Changes to a minibinder against a Dietzia L,D-TPase domain

The target is an L,D-TPase catalytic domain-containing protein from unclassified Dietzia.

Target sequence: MDGKRAWMVDAGRVTYGPVPVTTGKPGYETTRGTHHVLRHVRHDHSRLFDSPMPYSTYFTVGGMAFHQGRLDEPSHGCVHLGRHAAAHFFDHLRVGDEVVAF

Starting binder sequence: MEVIIPPPKPKGISEEEWAELWIILANMIRKSLEKYEDNPEEAEKIEEEYFNKFLEKAKKNLSPEEYEEAKKLVEKGKEFLKEKRKSR

Backbone model:
Amino acid sequence: MDGKRAWMVDAGRVTYGPVPVTTGKPGYETTRGTHHVLRHVRHDHSRLFDSPMPYSTYFTVGGMAFHQGRLDEPSHGCVHLGRHAAAHFFDHLRVGDEVVAF
Amino acid sequence: MEVIIPPPKPKGISEEEWAELWIILANMIRKSLEKYEDNPEEAEKIEEEYFNKFLEKAKKNLSPEEYEEAKKLVEKGKEFLKEKRKSR
Repeated sequence: MDGKRAWMVDAGRVTYGPVPVTTGKPGYETTRGTHHVLRHVRHDHSRLFDSPMPYSTYFTVGGMAFHQGRLDEPSHGCVHLGRHAAAHFFDHLRVGDEVVAF
Repeated sequence: MEVIIPPPKPKGISEEEWAELWIILANMIRKSLEKYEDNPEEAEKIEEEYFNKFLEKAKKNLSPEEYEEAKKLVEKGKEFLKEKRKSR
């Protein structure tokens, strides 16, 4: 879609990635800036869109998260990852870790 | 640990070089925020240093058109950070 990638970085070194992602569509843009991981929900569900959000790692109070989702269309603000990558992010990100969206 | 999500990569740069470019700015943000409350002048020095590193690496690795966009992004970033400091 937009060809976006995510990387996990520790102390300035890439530890995982690049992995493909999709982000929010026009009108539902994933918020740019620095965010922090807030919480994890392994078997989450979007009430607004009535859809599963496996391996959710939240980084905004407004409900933006990394989760497993389709990579062939933009999201409504969340960052979609493939299954393996979403599980990896879920397992390795800790509350307080930074998320920087440019 | 952090996650970065850069803009889409242009064709002429490797995935590794693209990540390294944006890691410079992520490091700037982290180091500057650590100093911002206690020493905003030191935060400004850190920001200037890292913006210069970003632009040097961008000049080496991006087309002239992409480099001009990088310069605009840096100028907007500097203005944003100045305004944030004034509102304190």

All structures and effects described here are computed, not measured by experiment.

Mutant 1. Suppose M1Q and I4F are introduced into the starting binder, the current lead. Its terminal M1 touches target M8, D10 and D97 and bonds to the E98 backbone, while I4, in its strand, pairs with target W7 and touches V9. What happens to binding? Prediction: It probably weakens greatly. No reliable complex emerges, and neither change can be blamed individually.

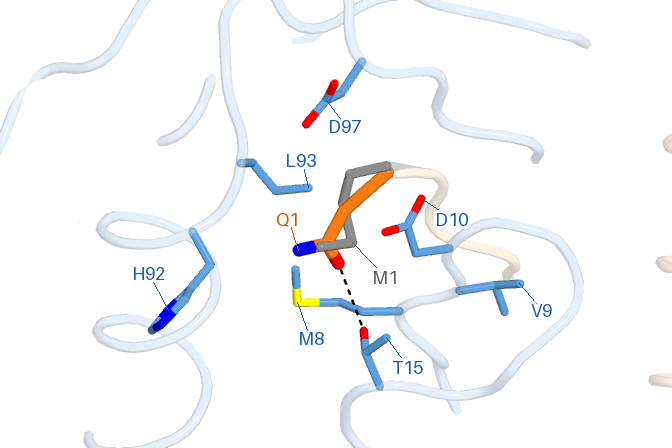
M1Q near target M8, D10 and D97, with the old side chain gray, the new one orange and target residues blue. The close-ups each come from a single predicted structure, whose polar contacts are dashed; the text goes by what most predictions agree on, which may be fewer bonds.

Mutant 2. If L25Y is adopted, replacing a first-helix leucine that rests against target F102, is it worth keeping? Prediction: No, binding declines sharply. The model cannot place the binder with confidence. Tyrosine may be too bulky or polar for this spot beside the target's ring.

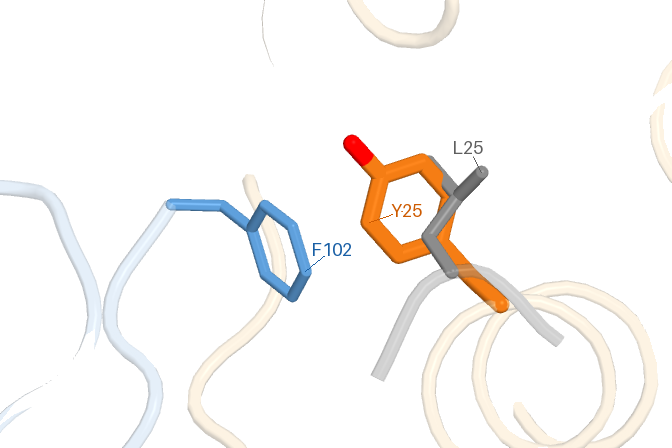
L25Y beside target F102.

Mutant 3. Binder E2 pairs with the backbone of target V9 and lies near the similarly charged E98, while W22, in the first helix, touches target F102. Does the E2N, W22M mutant gain or lose affinity? Prediction: It loses a great deal, and its placement is uncertain. Losing an aromatic partner for F102 could outweigh any relief of charge repulsion, though the changes are not separated.

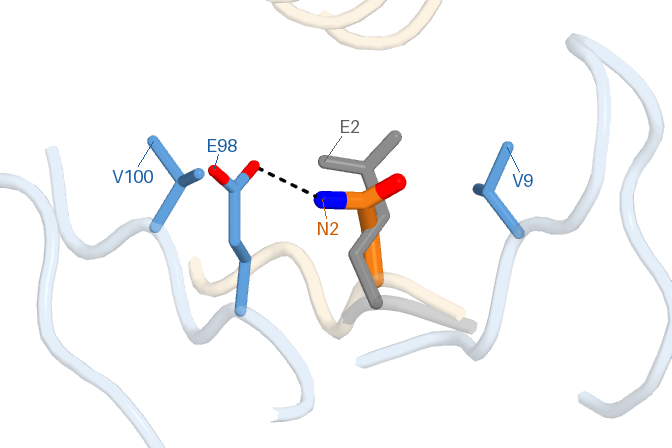
E2N with target V9, E98 and V100.

Mutant 4. Suppose M1Q, E2N and W22Y are introduced together, altering the residues against target M8, E98 and F102, respectively. What happens to binding? Prediction: It likely improves, and all three changes enter the current lead. Q1 keeps the M8 contact and hydrogen-bonds to target T15 and D97. N2 stays paired with target V9 and bonds to the E98 backbone, while Y22 still touches F102. Binder V3 and I23 also gain contacts with target V99 and G12. Added hydrogen bonds and less repulsion plausibly help, but the credit is shared. Since M1Q and E2N are tolerated here, suspicion for the earlier losses shifts toward I4F and W22M.

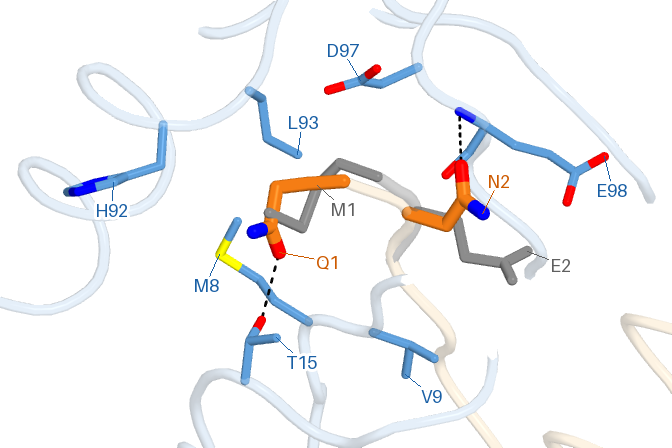
M1Q and E2N with target M8, V9, T15, D97 and E98.

Mutant 5. Binder I5 pairs with target V100 and F102 and nestles against F66 and V79. In the first helix, E15 forms a salt bridge with target R5 and touches P18, and L25 meets F102. Are I5F, E15D and L25D worth adopting together? Prediction: No, binding falls steeply, with no dependable bound arrangement. Crowding at position 5, a shorter reach toward R5 and a charge beside F102 are all possible causes.

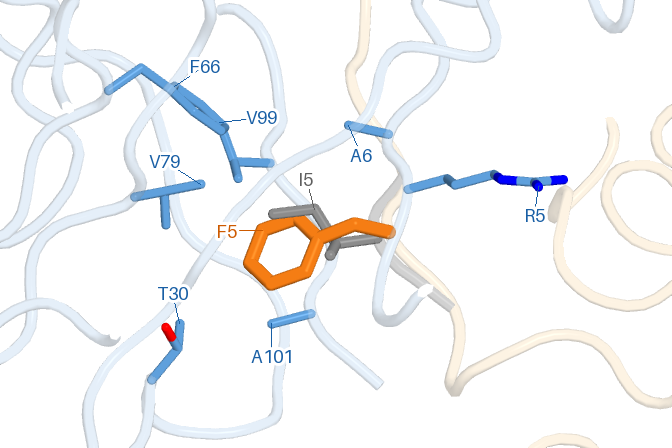
I5F among target F66, V79 and V99.

Mutant 6. Does the N2D, I5Q, A26N mutant gain or lose affinity? Binder N2 bonds to the target's V9 and E98 backbones, I5 contacts F66 and V79, and the helical A26 only grazes V100 and F102. Prediction: It loses heavily, and the model settles on no trustworthy complex. Negative charge returns near E98 and polar groups arrive beside hydrophobic surfaces, any of which might hurt.

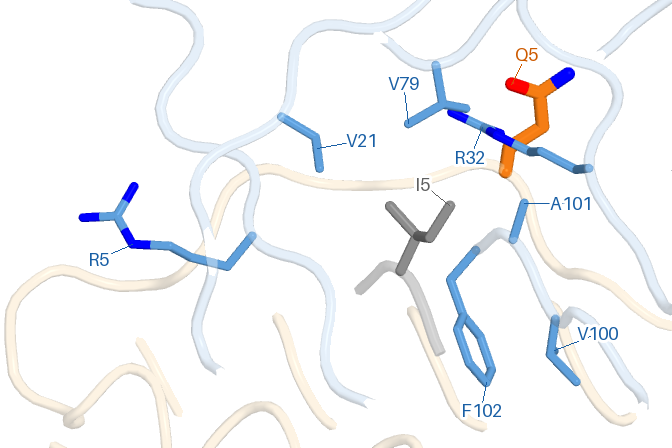
I5Q, laid onto the earlier design's pose, near target V79, V100 and F102.

Mutant 7. Suppose V3W, I4V and A26Y are introduced. Binder V3 pairs with target E98 and V100 and sits among F66, F89, L93 and V99. I4 touches target W7 and V9, and A26 skims V100 and F102. What happens to binding? Prediction: It probably becomes much weaker, with no convincing placement. Tryptophan may overfill the space around V3, although the other changes could contribute.

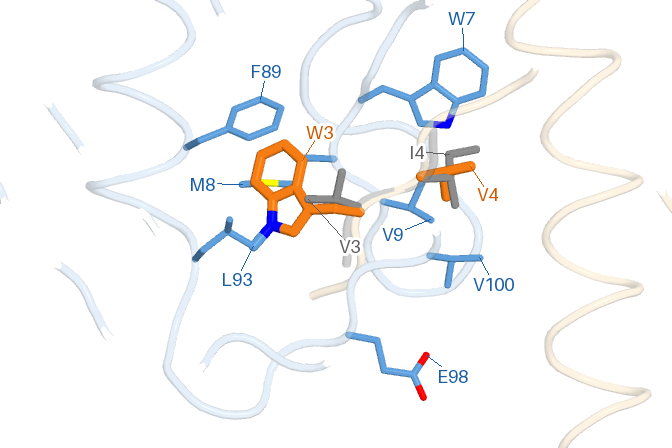
V3W and I4V with target W7, V9, F89 and L93.

Mutant 8. If Y22V is adopted, replacing the binder ring that leans on target F102, is it worth keeping? Prediction: No, binding drops markedly, and the complex becomes uncertain. Valine probably cannot cover F102 as tryptophan or tyrosine does. A preference for a ring would also fit the result with methionine here.

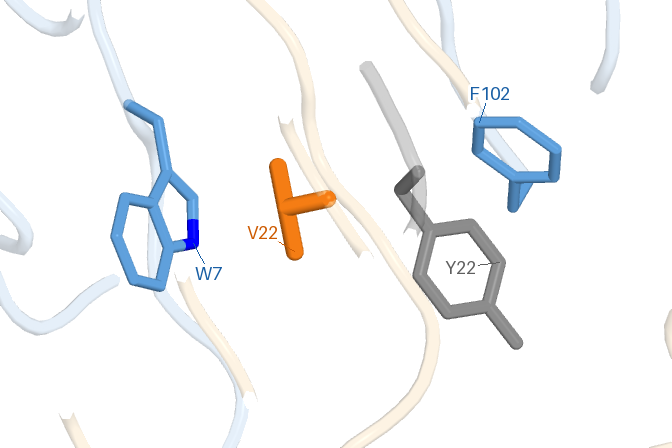
Y22V near target W7 and F102.

Mutant 9. Binder Q1 hydrogen-bonds to target T15 and D97, N2 bonds to the V9 and E98 backbones, and I23, in the first helix, touches V9 and G12. Does the Q1M, N2V, I23L mutant gain or lose affinity? Prediction: It loses substantially. M1 recovers its original contacts but lacks the T15 bond, V2 stays paired with V9 but drops the E98 bond, and L23 no longer reaches G12. Binder V3 also loses target V99, and binder R30 loses a salt bridge with E98. These combined losses probably explain the decline.

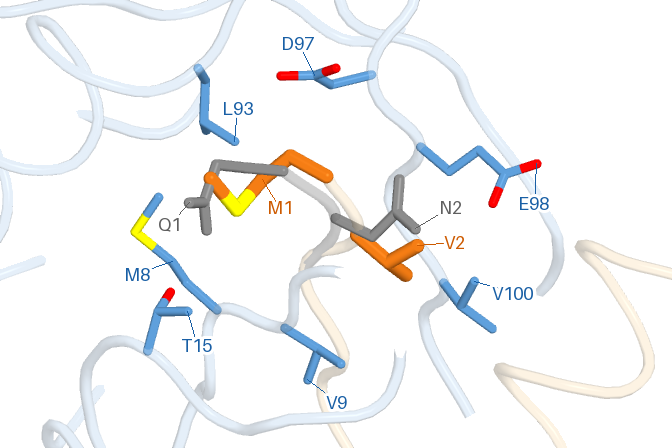
Q1M and N2V with target M8, V9, T15, D97 and E98.

Mutant 10. Suppose Q1H and W18F are introduced, where binder Q1 contacts target M8, T15 and D97, and the helical W18 rests on target W7. What happens to binding? Prediction: It likely weakens severely, leaving no credible bound structure. Histidine may miss glutamine's hydrogen bonds, or the smaller ring at position 18 may fit poorly.

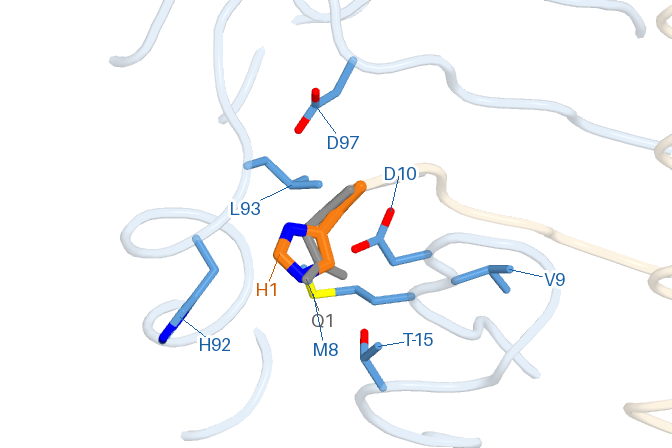
Q1H near target M8, T15 and D97.

Mutant 11. Are N2D and L25M worth adopting, given that binder N2 lies against target E98 and L25 against target F102? Prediction: No, binding declines greatly, and the binder's position is unresolved. Aspartate could repel E98, but the starting design tolerates glutamate there, so flexible methionine replacing leucine may also matter.

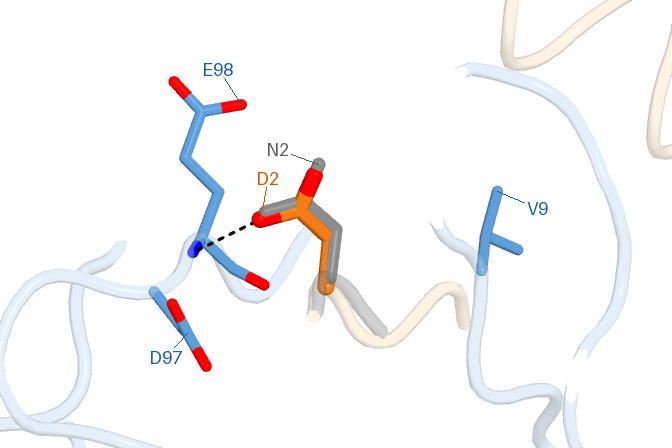
N2D near target V9, D97 and E98.

Mutant 12. Does the E15V mutant, which replaces the binder's salt-bridge partner for target R5, gain or lose affinity? Prediction: It loses a great deal, with no well-defined complex. Valine cannot pair with arginine and is less suited to a helix. The loss suggests that this charge pair helps anchor the binder.

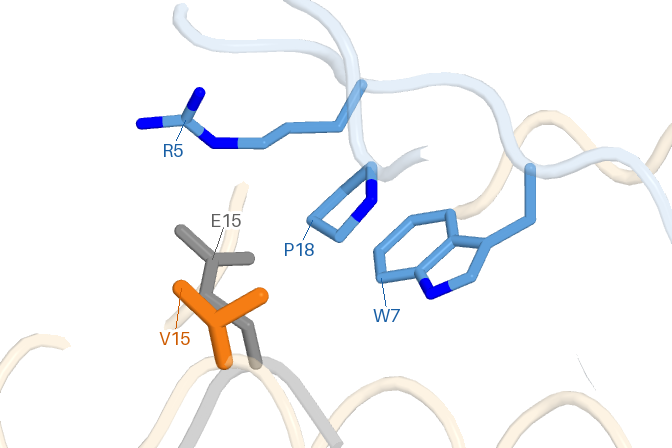
E15V with target R5, W7 and P18.

Mutant 13. Suppose N2L and A26I are introduced, where binder N2 bonds to the target's V9 and E98 backbones and A26 just brushes V100 and F102. What happens to binding? Prediction: It probably weakens sharply, and no reliable placement is found. Leucine has no side-chain hydrogen bond to offer, and isoleucine may crowd position 26, but their effects cannot be separated.

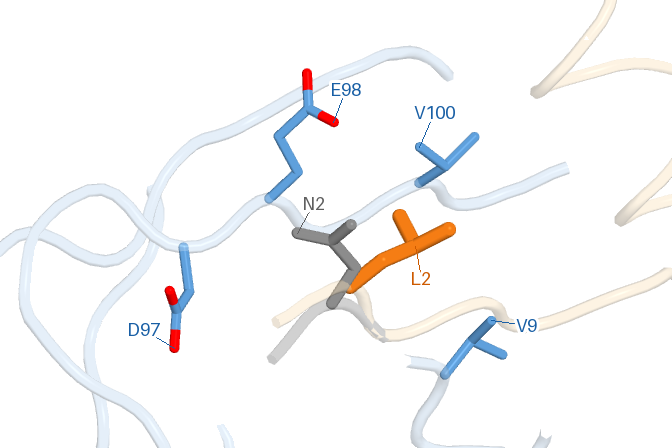
N2L near target V9, D97, E98 and V100.

Mutant 14. In the binder's first helix A19 touches target W7, while E44, in the second, makes no lasting target contact. Are A19I and E44K worth adopting? Prediction: Yes, binding improves, and both join the current lead. I19 touches W7 and also reaches target V14, while K44 still has no steady contact. Binder I4 and W18 lose their packing against W7, but I4 gains target F102 and binder F80 gains G33. Fuller hydrophobic coverage by isoleucine is a plausible reason, though an indirect effect of E44K is not excluded.

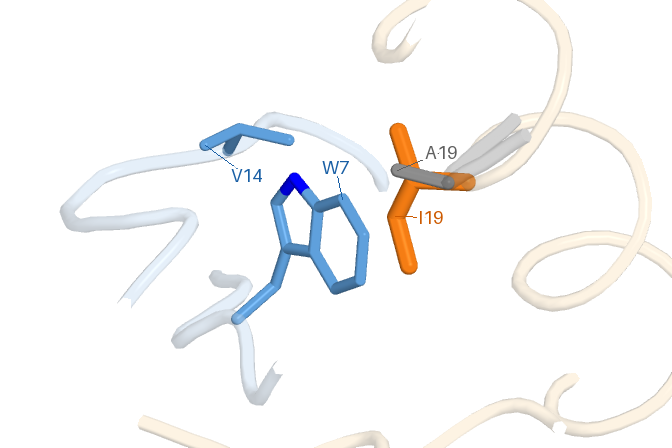
A19I with target W7 and V14.

Mutant 15. Binder V3 is surrounded by target F66, F89, L93 and V99, and P8, in the loop after the strand, touches target G3 and K4. Does the V3L, P8Y mutant gain or lose affinity? Prediction: It loses heavily, and the modelled complex is unreliable. Position 3 may have no room beyond valine, as mutant 7 also hints, or removing proline may loosen the loop.

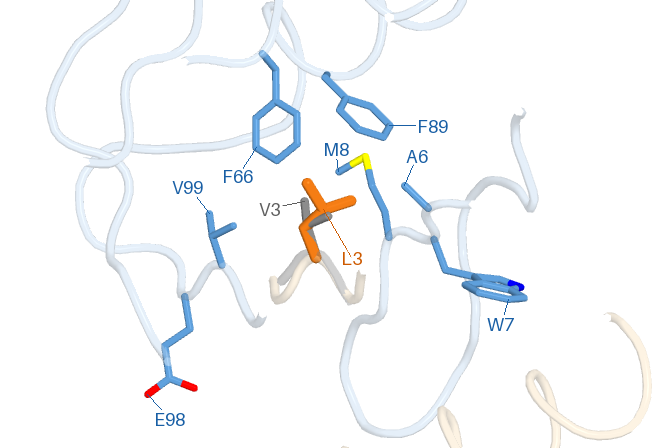
V3L among target M8, F66, F89 and V99.

Mutant 16. Suppose I4F is introduced alone, where binder I4 pairs with target W7 and now touches V9 and F102. What happens to binding? Prediction: It likely becomes much weaker. F4 keeps the pairing and the V9 contact but touches V100 instead of F102. Binder I5 loses its backbone bond to F102, P7 loses F102, and I23 loses G12. Binder Y22 and A26 gain contacts with F102, and F80 with target R32, evidently without compensating. The larger ring seems to disturb the strand's fit, consistent with mutant 1.

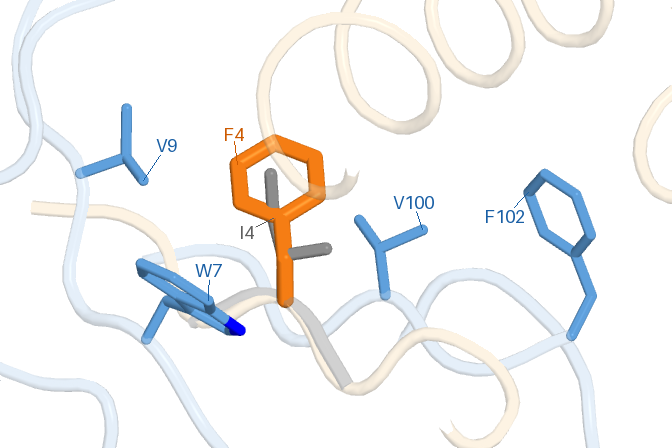
I4F with target W7, V9, V100 and F102.

Mutant 17. If F80Y is adopted, changing a third-helix residue that rests on target G33, is it worth keeping? Prediction: Yes, binding improves, and this mutant becomes the current lead. Y80 keeps the G33 contact and hydrogen-bonds to the backbone of target T34. The hydroxyl probably accounts for the gain, adding a polar contact while preserving the ring's fit.

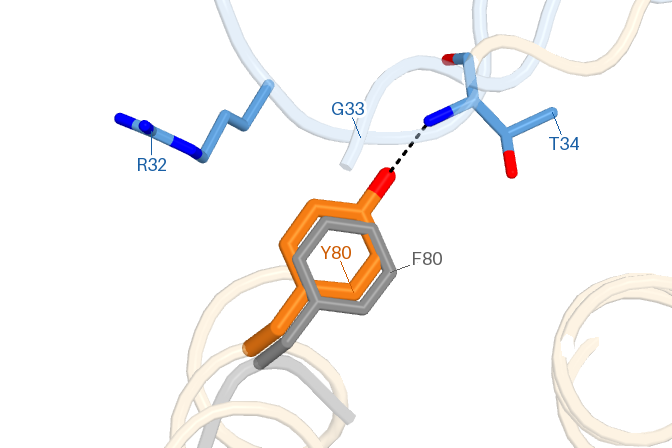
F80Y beside target R32, G33 and T34.

Mutant 18. Does the A26D mutant gain or lose affinity, given that binder A26 now sits against target V100? Prediction: It loses affinity. D26 gives up that contact and brings negative charge near target E98. Binder N2 gains a hydrogen bond to E98, but R30 loses its packing there. Repulsion and lost hydrophobic contact probably outweigh the new bond.

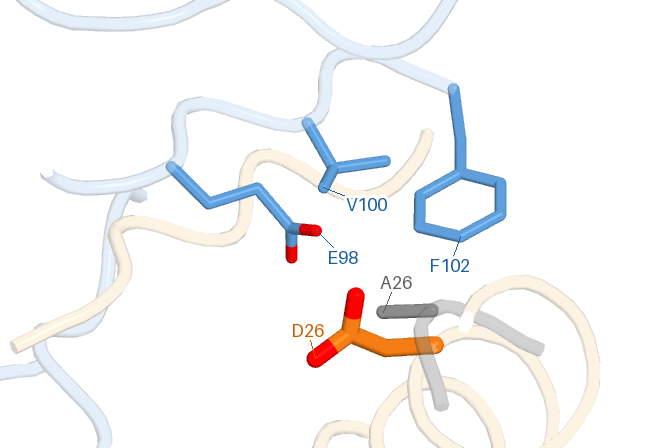
A26D near target E98, V100 and F102.

The best design overall is mutant 17, carrying M1Q, E2N, A19I, W22Y, E44K and F80Y. It is predicted to bind far better than the start, with a confidently modelled interface.

Final binder sequence: QNVIIPPPKPKGISEEEWIELYIILANMIRKSLEKYEDNPEEAKKIEEEYFNKFLEKAKKNLSPEEYEEAKKLVEKGKEYLKEKRKSR

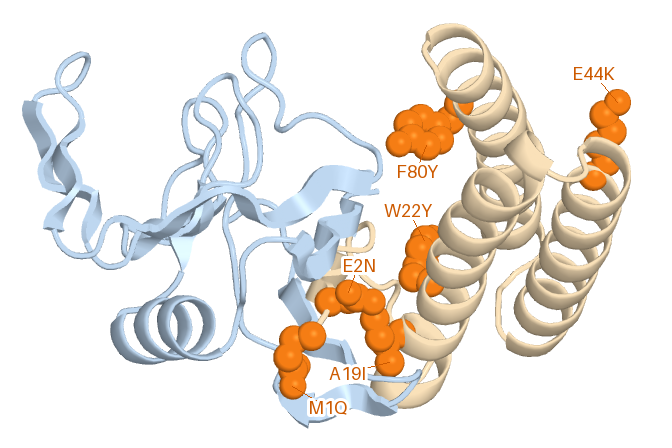
The final complex, with the target pale blue, the binder pale orange and side chains that differ from the start as orange spheres.

What does this target want from a binder? The predictions favor a short strand that pairs with target W7 and V9 on one side and E98, V100 and F102 on the other. Binder V3 and I5 fill the hydrophobic surface around target F66, and I4 covers V9 and F102. Neutral amides at binder positions 1 and 2 supply hydrogen bonds, though their benefit is only seen alongside W22Y.

On the binder's helices, the predictions favor E15 opposite target R5, a ring at 22 and leucine at 25 against F102, and alanine at 26 beside V100. Isoleucines at 19 and 23 cover target W7, V14 and V9, R30 pairs with E98, and Y80 reaches the T34 backbone.

The clearest things to avoid, each predicted to hurt on its own, are phenylalanine at binder position 4, valine at 15 or 22, tyrosine at 25 and aspartate at 26. Larger residues at 3 and 5 and aspartate at 2 also look unfavorable, but appear only in combination with other changes.